A lone phenylalanine stands among the methionines, leucines and alanines of this binding site, with charged side chains around the edges. It belongs to an ArsR/SmtB family metalloregulator, a transcription factor from Solirubrobacterales, of which the sequence here may be just one domain.

Target sequence: MPHPSEHRSLSAPLEREEGDRIAEAMSAFTAPSRVRLLYALVAGESTVEELAVAAEVSATVASQQLRVLRQLGAVAVRRDGRHAFYRLRDHHMADLLAAVRNHAEHDRYSQGTTADVATEGASA

Starting design, an 87-residue minibinder: SPMSDEDHLEFLENIAQIFLEDEEYGVPYEDFSEEERKEFIDILIDYFIKLKKAEEEGLSDEELDKIKAERKAAEKKLIDRVKARNQ

All structures and changes in binding described here were computed, and none was measured.

The binder's first helix lay along target I22, M26 and L96 and reached toward R89. Its second helix crossed target A25, F29 and L72, and its third passed R67 and Q71.

The first candidate carried E55→D in the second helix, where the glutamate had formed a salt bridge with target R34 and rested on V68. With this substitution introduced, the predicted affinity of the binder for the target rose. The aspartate kept the same partners, so the contacts alone did not explain the gain. A shorter side chain has less freedom to lose on binding, which may have made the salt bridge cheaper to form. This candidate became the running best.

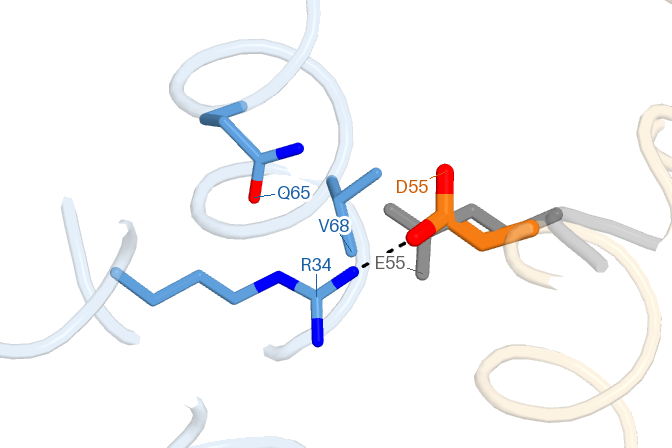
E55→D beside target R34, Q65 and V68, with the old side chain in gray, the new one in orange and target residues in blue. The close-ups each come from a single predicted structure, whose polar contacts are dashed; the text goes by what most predictions agree on, which may be fewer bonds.

F11→L changed a first-helix ring that lay against target M26, F29, M93 and L96. Following this substitution, the binder was predicted to bind far more weakly. Leucine still touched M26 and L96 but fell short of F29 and M93, although binder I15 now reached F29. Being hydrophobic was apparently not enough, and the ring's shape and reach seemed to matter. F11 stayed.

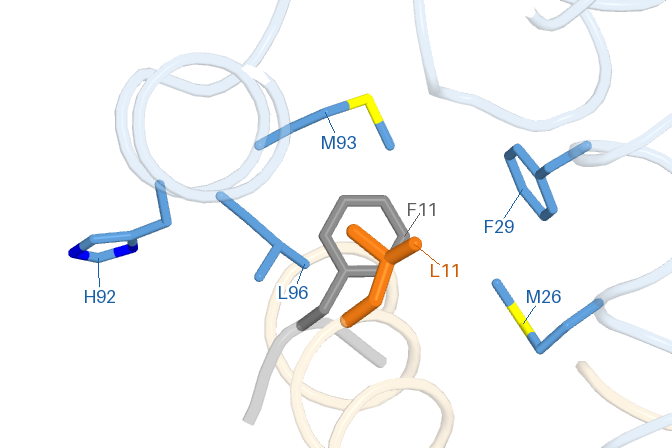
F11→L among target M26, F29, H92, M93 and L96.

One turn earlier, H8→Q replaced a histidine resting on target I22 and M26. Here is what it did in the model: it raised affinity. Glutamine kept those neighbors, while binder D7 gained contact with target L96 and binder L64 with target Q71. The flexible amide may have let the binder settle more closely than the ring had. Q8 joined D55 in the running best.

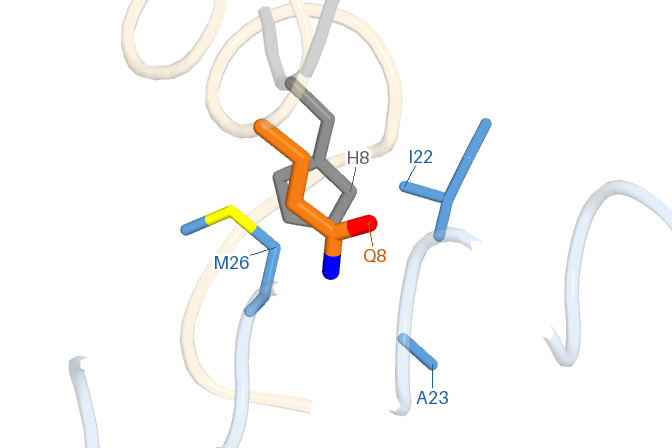
H8→Q beside target I22, A23 and M26.

I49→T altered a second-helix residue that covered target R21, E24 and A25. With threonine introduced, the computed affinity fell sharply. Only the contact with E24 survived, and the binder shifted on the target. Isoleucine had probably supplied a nonpolar cover for A25 and the carbon stems of its charged neighbors, which the smaller, more polar threonine could not match. I49 was retained.

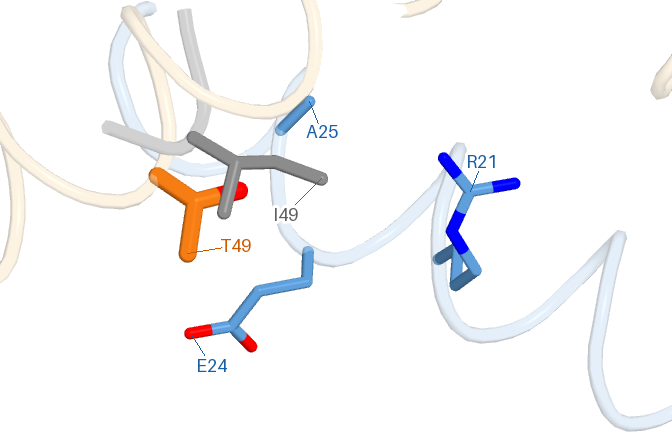
I49→T beside target R21, E24 and A25.

Next door, F48→M replaced the ring that sat on target A25, F29 and L72. Following the change, predicted binding was weaker. Methionine reached the same residues, though binder D7 lost touch with target L96. A flexible chain plausibly filled this patch less well than a flat, rigid ring, and the running best kept F48.

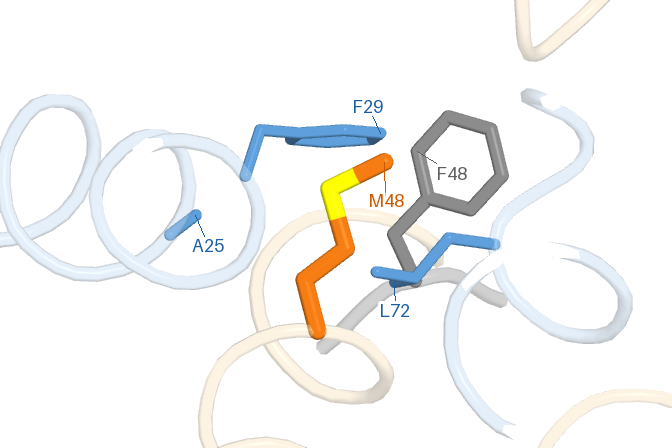
F48→M against target A25, F29 and L72.

L59→K lay in a binder loop, where the leucine only grazed target R67. Its effect was to lower the predicted affinity. Lysine found no steady partner, and contacts were lost elsewhere, between binder M3 and D7 and target L96, and between binder L64 and target Q71. A positive charge near R67 may have been unwelcome, or leucine may have supported the binder's own fold. The substitution was dropped.

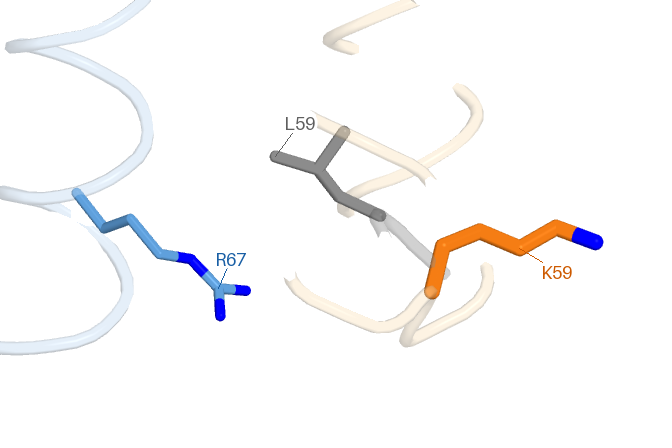
L59→K near target R67.

Another candidate paired F11→W with D42→E. F11 had occupied the target's M26, F29, M93 and L96 patch, and D42, in the second helix, had formed a salt bridge with target R21. With both introduced, the modelled affinity fell steeply. Tryptophan missed M93, the glutamate kept the bridge but came close to the like charge of target E18, and the binder moved. An oversized ring or charge repulsion could have been responsible, and neither substitution was kept.

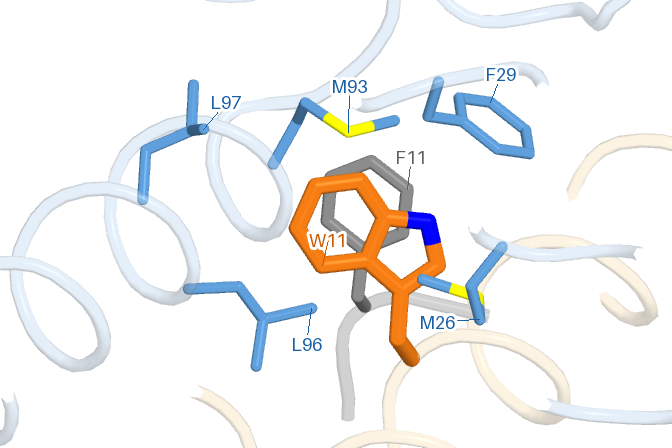
F11→W among target M26, F29, M93, L96 and L97.

Q8→L came together with I18→D, both in the first helix. Q8 had touched target I22 and M26, and I18 had leaned on target R89 and D90. Following the pair, the binder was expected to bind about as strongly as before. Leucine kept the glutamine's neighbors, while aspartate lay against R89 without a salt bridge and near the negative D90. Small gains and losses elsewhere may have canceled. The running best was unchanged.

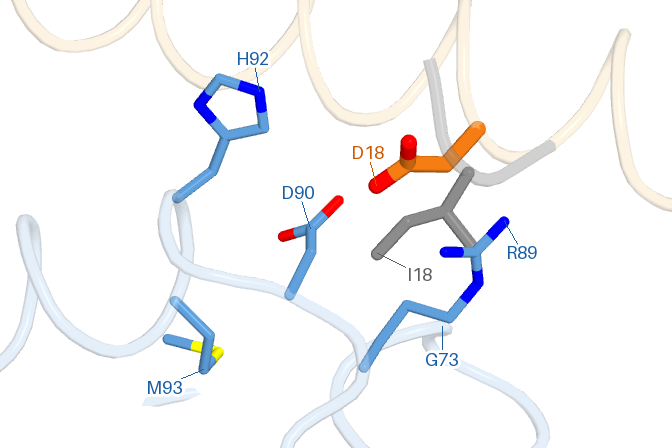
I18→D near target G73, R89, D90, H92 and M93.

E10→L changed a first-helix glutamate that only brushed target L96. In the model, this left affinity essentially unchanged. Leucine made no more contact than glutamate had, suggesting that the position was too peripheral for a greasy side chain to help. E10 remained.

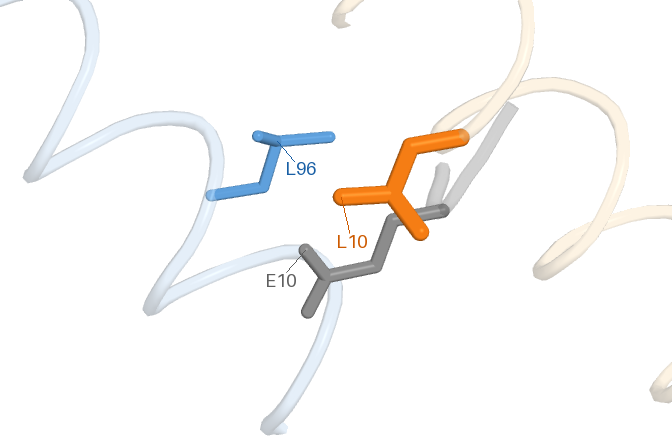
E10→L near target L96.

I18→D was then combined with K68→E. The isoleucine had rested on target R89 and D90, and the third-helix lysine had scarcely met target Q71. With these substitutions introduced, the predicted affinity rose. D18 now formed a salt bridge with R89, despite the nearby D90, and E68 made a hydrogen bond to Q71. Binder F11 and N14 also gained contact with target H92, N14 through a hydrogen bond. The new polar pairings offered a likely reason, but neither substitution was tested alone, so the credit belonged to the pair. Both entered the running best.

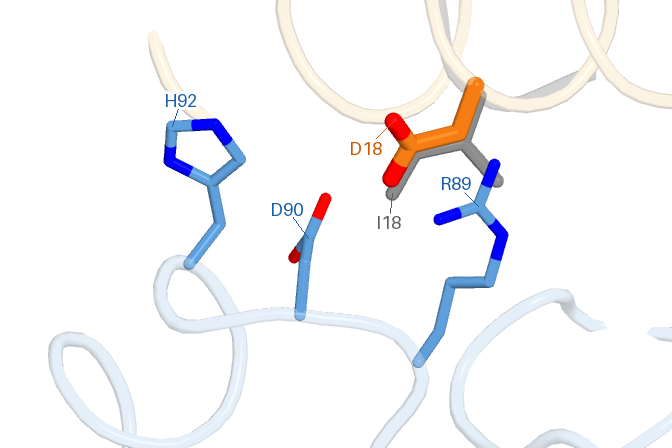
I18→D near target R89, D90 and H92, with the old binder laid onto the new pose.

The next candidate joined Q8→L to I49→E. At this stage Q8 touched target M26, and I49 lay on target E24 and A25. Following these substitutions, computed binding was much weaker. L8 traded M26 for I22, while E49 formed a salt bridge with target R21 and left E24 and A25. Hydrogen bonds from binder D55 to target Q65 and from binder D65 to target Q71 also vanished. As with threonine, the loss of cover over A25 was a reasonable suspect, though the pairing left this unproven. Both were discarded.

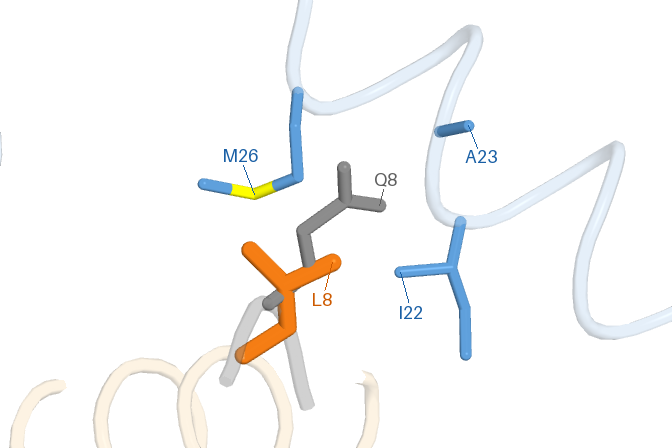
Q8→L beside target I22, A23 and M26.

In the binder's N-terminal loop, P2→Y replaced a proline touching target V100 and H103. The result was a predicted affinity much the same as before. Tyrosine kept those contacts and added target T30 and L96. Extra contact at a chain end may be worth little if the end must be immobilized to make it. P2 stayed.

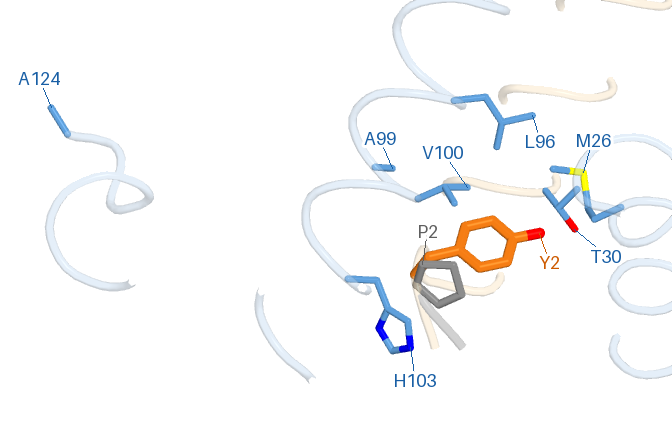
P2→Y near target M26, T30, L96, A99, V100 and H103.

E13→F and F48→P were made together. E13, in the first helix, had no steady partner on the target, whereas F48 covered target A25, F29 and L72. With the pair introduced, the predicted affinity dropped greatly. The model could not place the binder with confidence, so no new contacts could be trusted. Proline removes the ring and disrupts a helix's backbone hydrogen bonding, making it the likelier cause, although E13→F could not be cleared. Neither was carried forward.

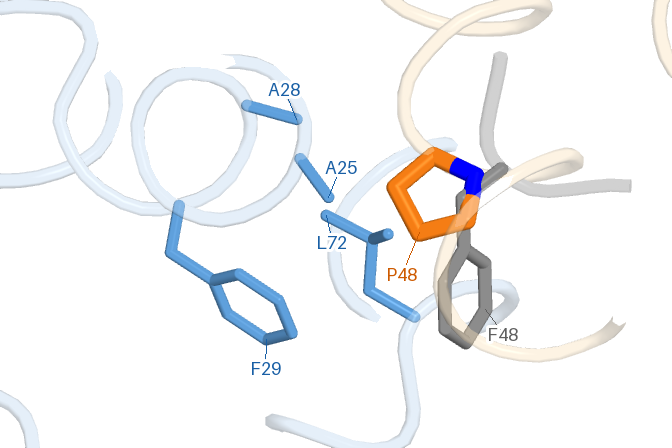
F48→P with target A25, A28, F29 and L72.

D18→R reversed the charge of a binder residue that was bridged to target R89 and close to target D90. Following the reversal, the binder was predicted to bind about as well as before. Arginine formed a salt bridge with D90 and now had R89 as its like-charged neighbor. With opposite charges side by side on the target, either sign apparently found one attraction and one repulsion. The running best kept D18.

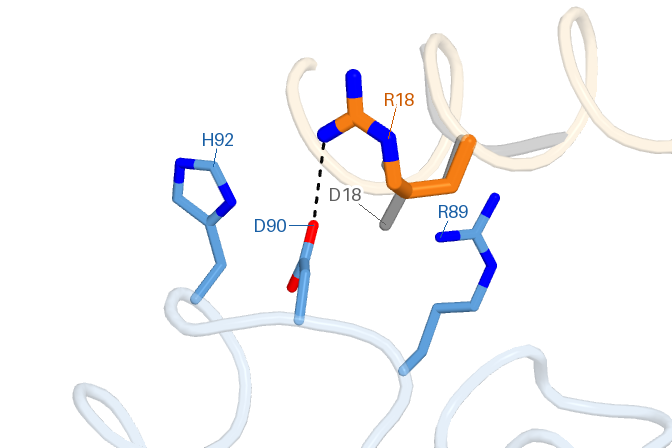
D18→R beside target R89, D90 and H92.

D18→Y put a neutral ring in place of the same aspartate, with its bridge to target R89. This lowered the computed affinity. Tyrosine lay against R89 and D90 and hydrogen-bonded to D90, but had no salt bridge. Taken with the arginine result, this suggested that a charge pairing served the spot better than a bulky neutral ring. D18 again remained.

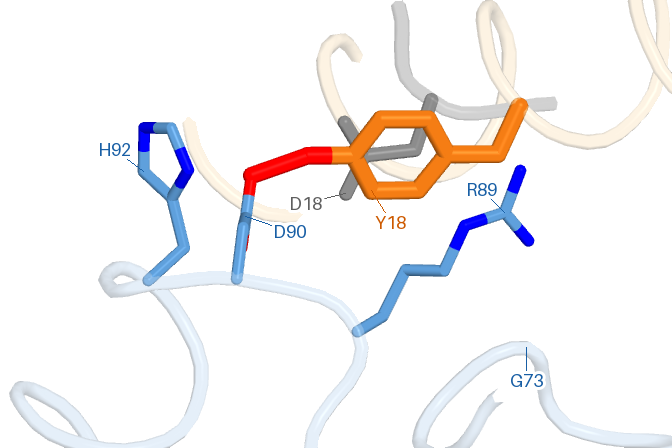
D18→Y near target G73, R89, D90 and H92.

S1→K was tried with E35→N. The terminal serine had just skimmed target H103, and the second-helix glutamate had no lasting contact with the target. With both introduced, the modelled affinity held about steady. K1 made a backbone hydrogen bond to H103, and N35 remained unengaged. Both positions seemed too marginal to matter much, and neither substitution was adopted.

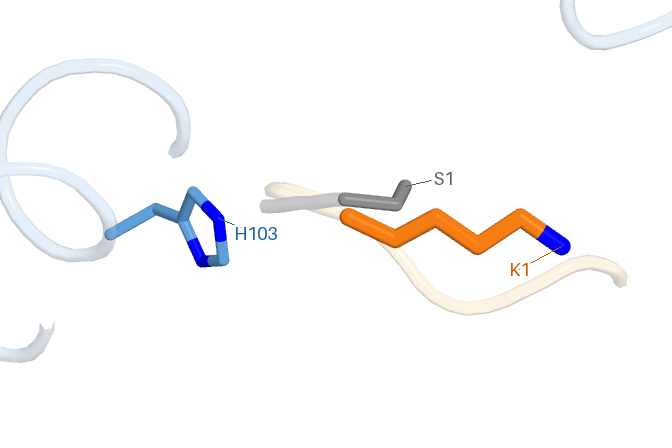
S1→K beside target H103.

L51→D changed a second-helix leucine that lay on target Q71 and L72. Following it, the binder was expected to bind far more weakly, and no reliable docking arrangement emerged. Burying a carboxylate against L72 would mean stripping away its water without offering a countercharge, which probably made the interface hard to form. L51 was kept.

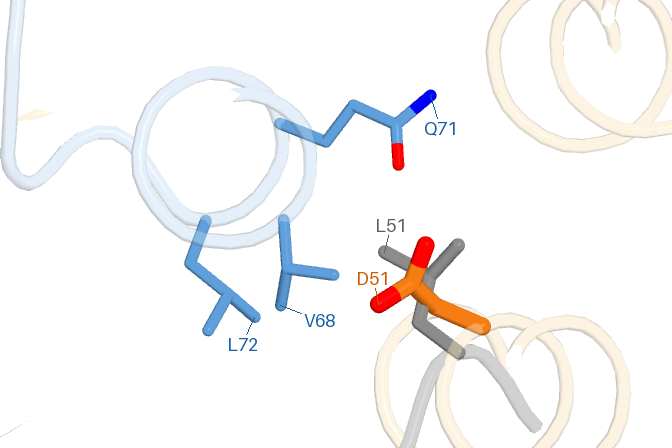
L51→D with target V68, Q71 and L72.

L9→I exchanged isomers at a first-helix position that was by then only lightly touching target I22. It left the predicted affinity about where it had been. Isoleucine packed against I22, as binder Q8 now did too, but such a small reshaping at the edge of the patch seemed to add little. L9 stayed.

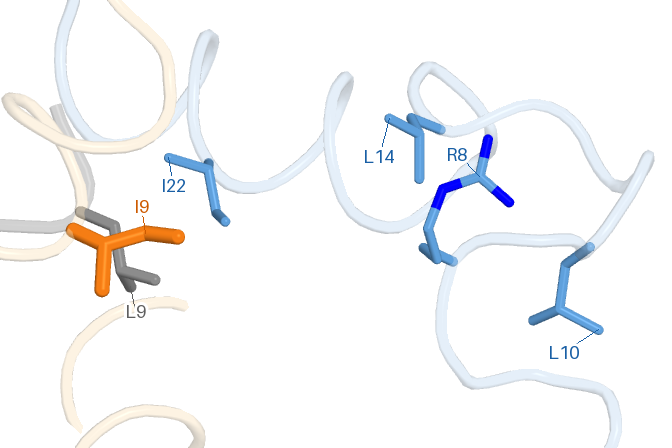
L9→I near target R8, L10, L14 and I22.

F48→Y added a hydroxyl to the ring lying on target A25, F29 and L72. With tyrosine introduced, the predicted affinity fell. The ring kept its neighbors and the hydroxyl hydrogen-bonded to the backbone of L72, but binder D18 lost its salt bridge with target R89. Fitting a polar group into this nonpolar patch may have cost more than the new bond returned. F48 was retained.

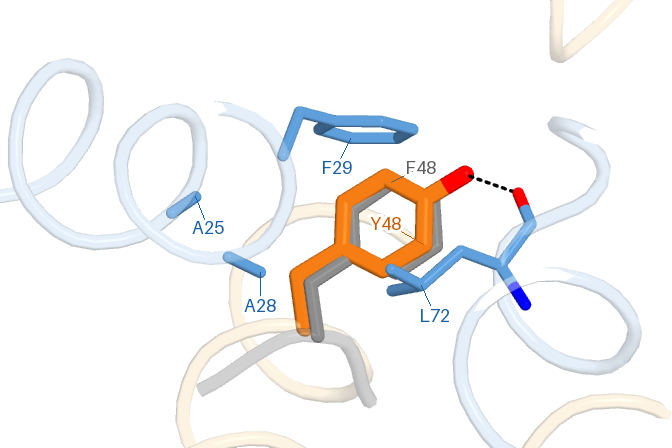
F48→Y against target A25, A28, F29 and L72.

The best design overall carried H8→Q, I18→D, E55→D and K68→E. It was predicted to bind far better than the starting design, and its interface was modelled with confidence.

Final design: SPMSDEDQLEFLENIAQDFLEDEEYGVPYEDFSEEERKEFIDILIDYFIKLKKADEEGLSDEELDKIEAERKAAEKKLIDRVKARNQ

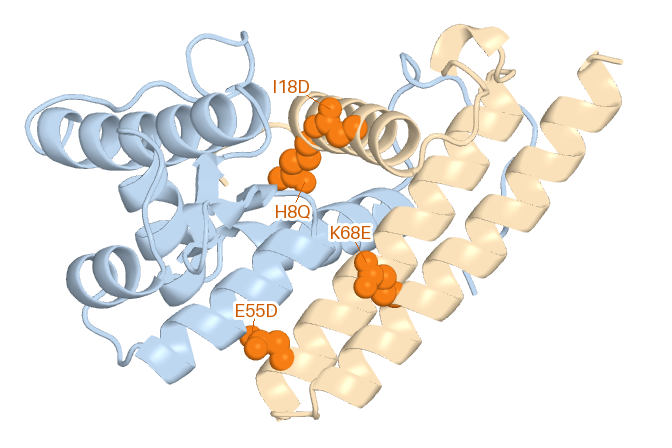
The whole final complex, with the target in pale blue, the binder in pale orange and the side chains that differ from the start as orange spheres.

The predictions favored a binder that met target F29 with two phenylalanines, F11 reaching toward target M26, M93 and L96, and F48 toward target A25 and L72. No replacement tried at either position did as well. Beside them, the model favored nonpolar side chains, with binder I49 over target A25 and binder L51 against target L72.

Around this core, the predictions favored polar and mostly acidic residues. Glutamine did better than histidine at binder position 8, beside target M26, and aspartate did better than glutamate at position 55, facing target R34. Binder D18 and E68 helped as a pair, facing target R89 and Q71, though arginine served about equally at 18. Binder E21 and D22 also bridged to target R89, and binder D61 and D65 to target R67, but these were never varied.

What the predictions counseled against was resizing the core rings, putting polar groups or proline into the hydrophobic center, or placing lysine at binder position 59. Extra contacts at the binder's N-terminus brought no clear predicted gain, and a new hydrogen bond or salt bridge did not rescue candidates that disturbed the core.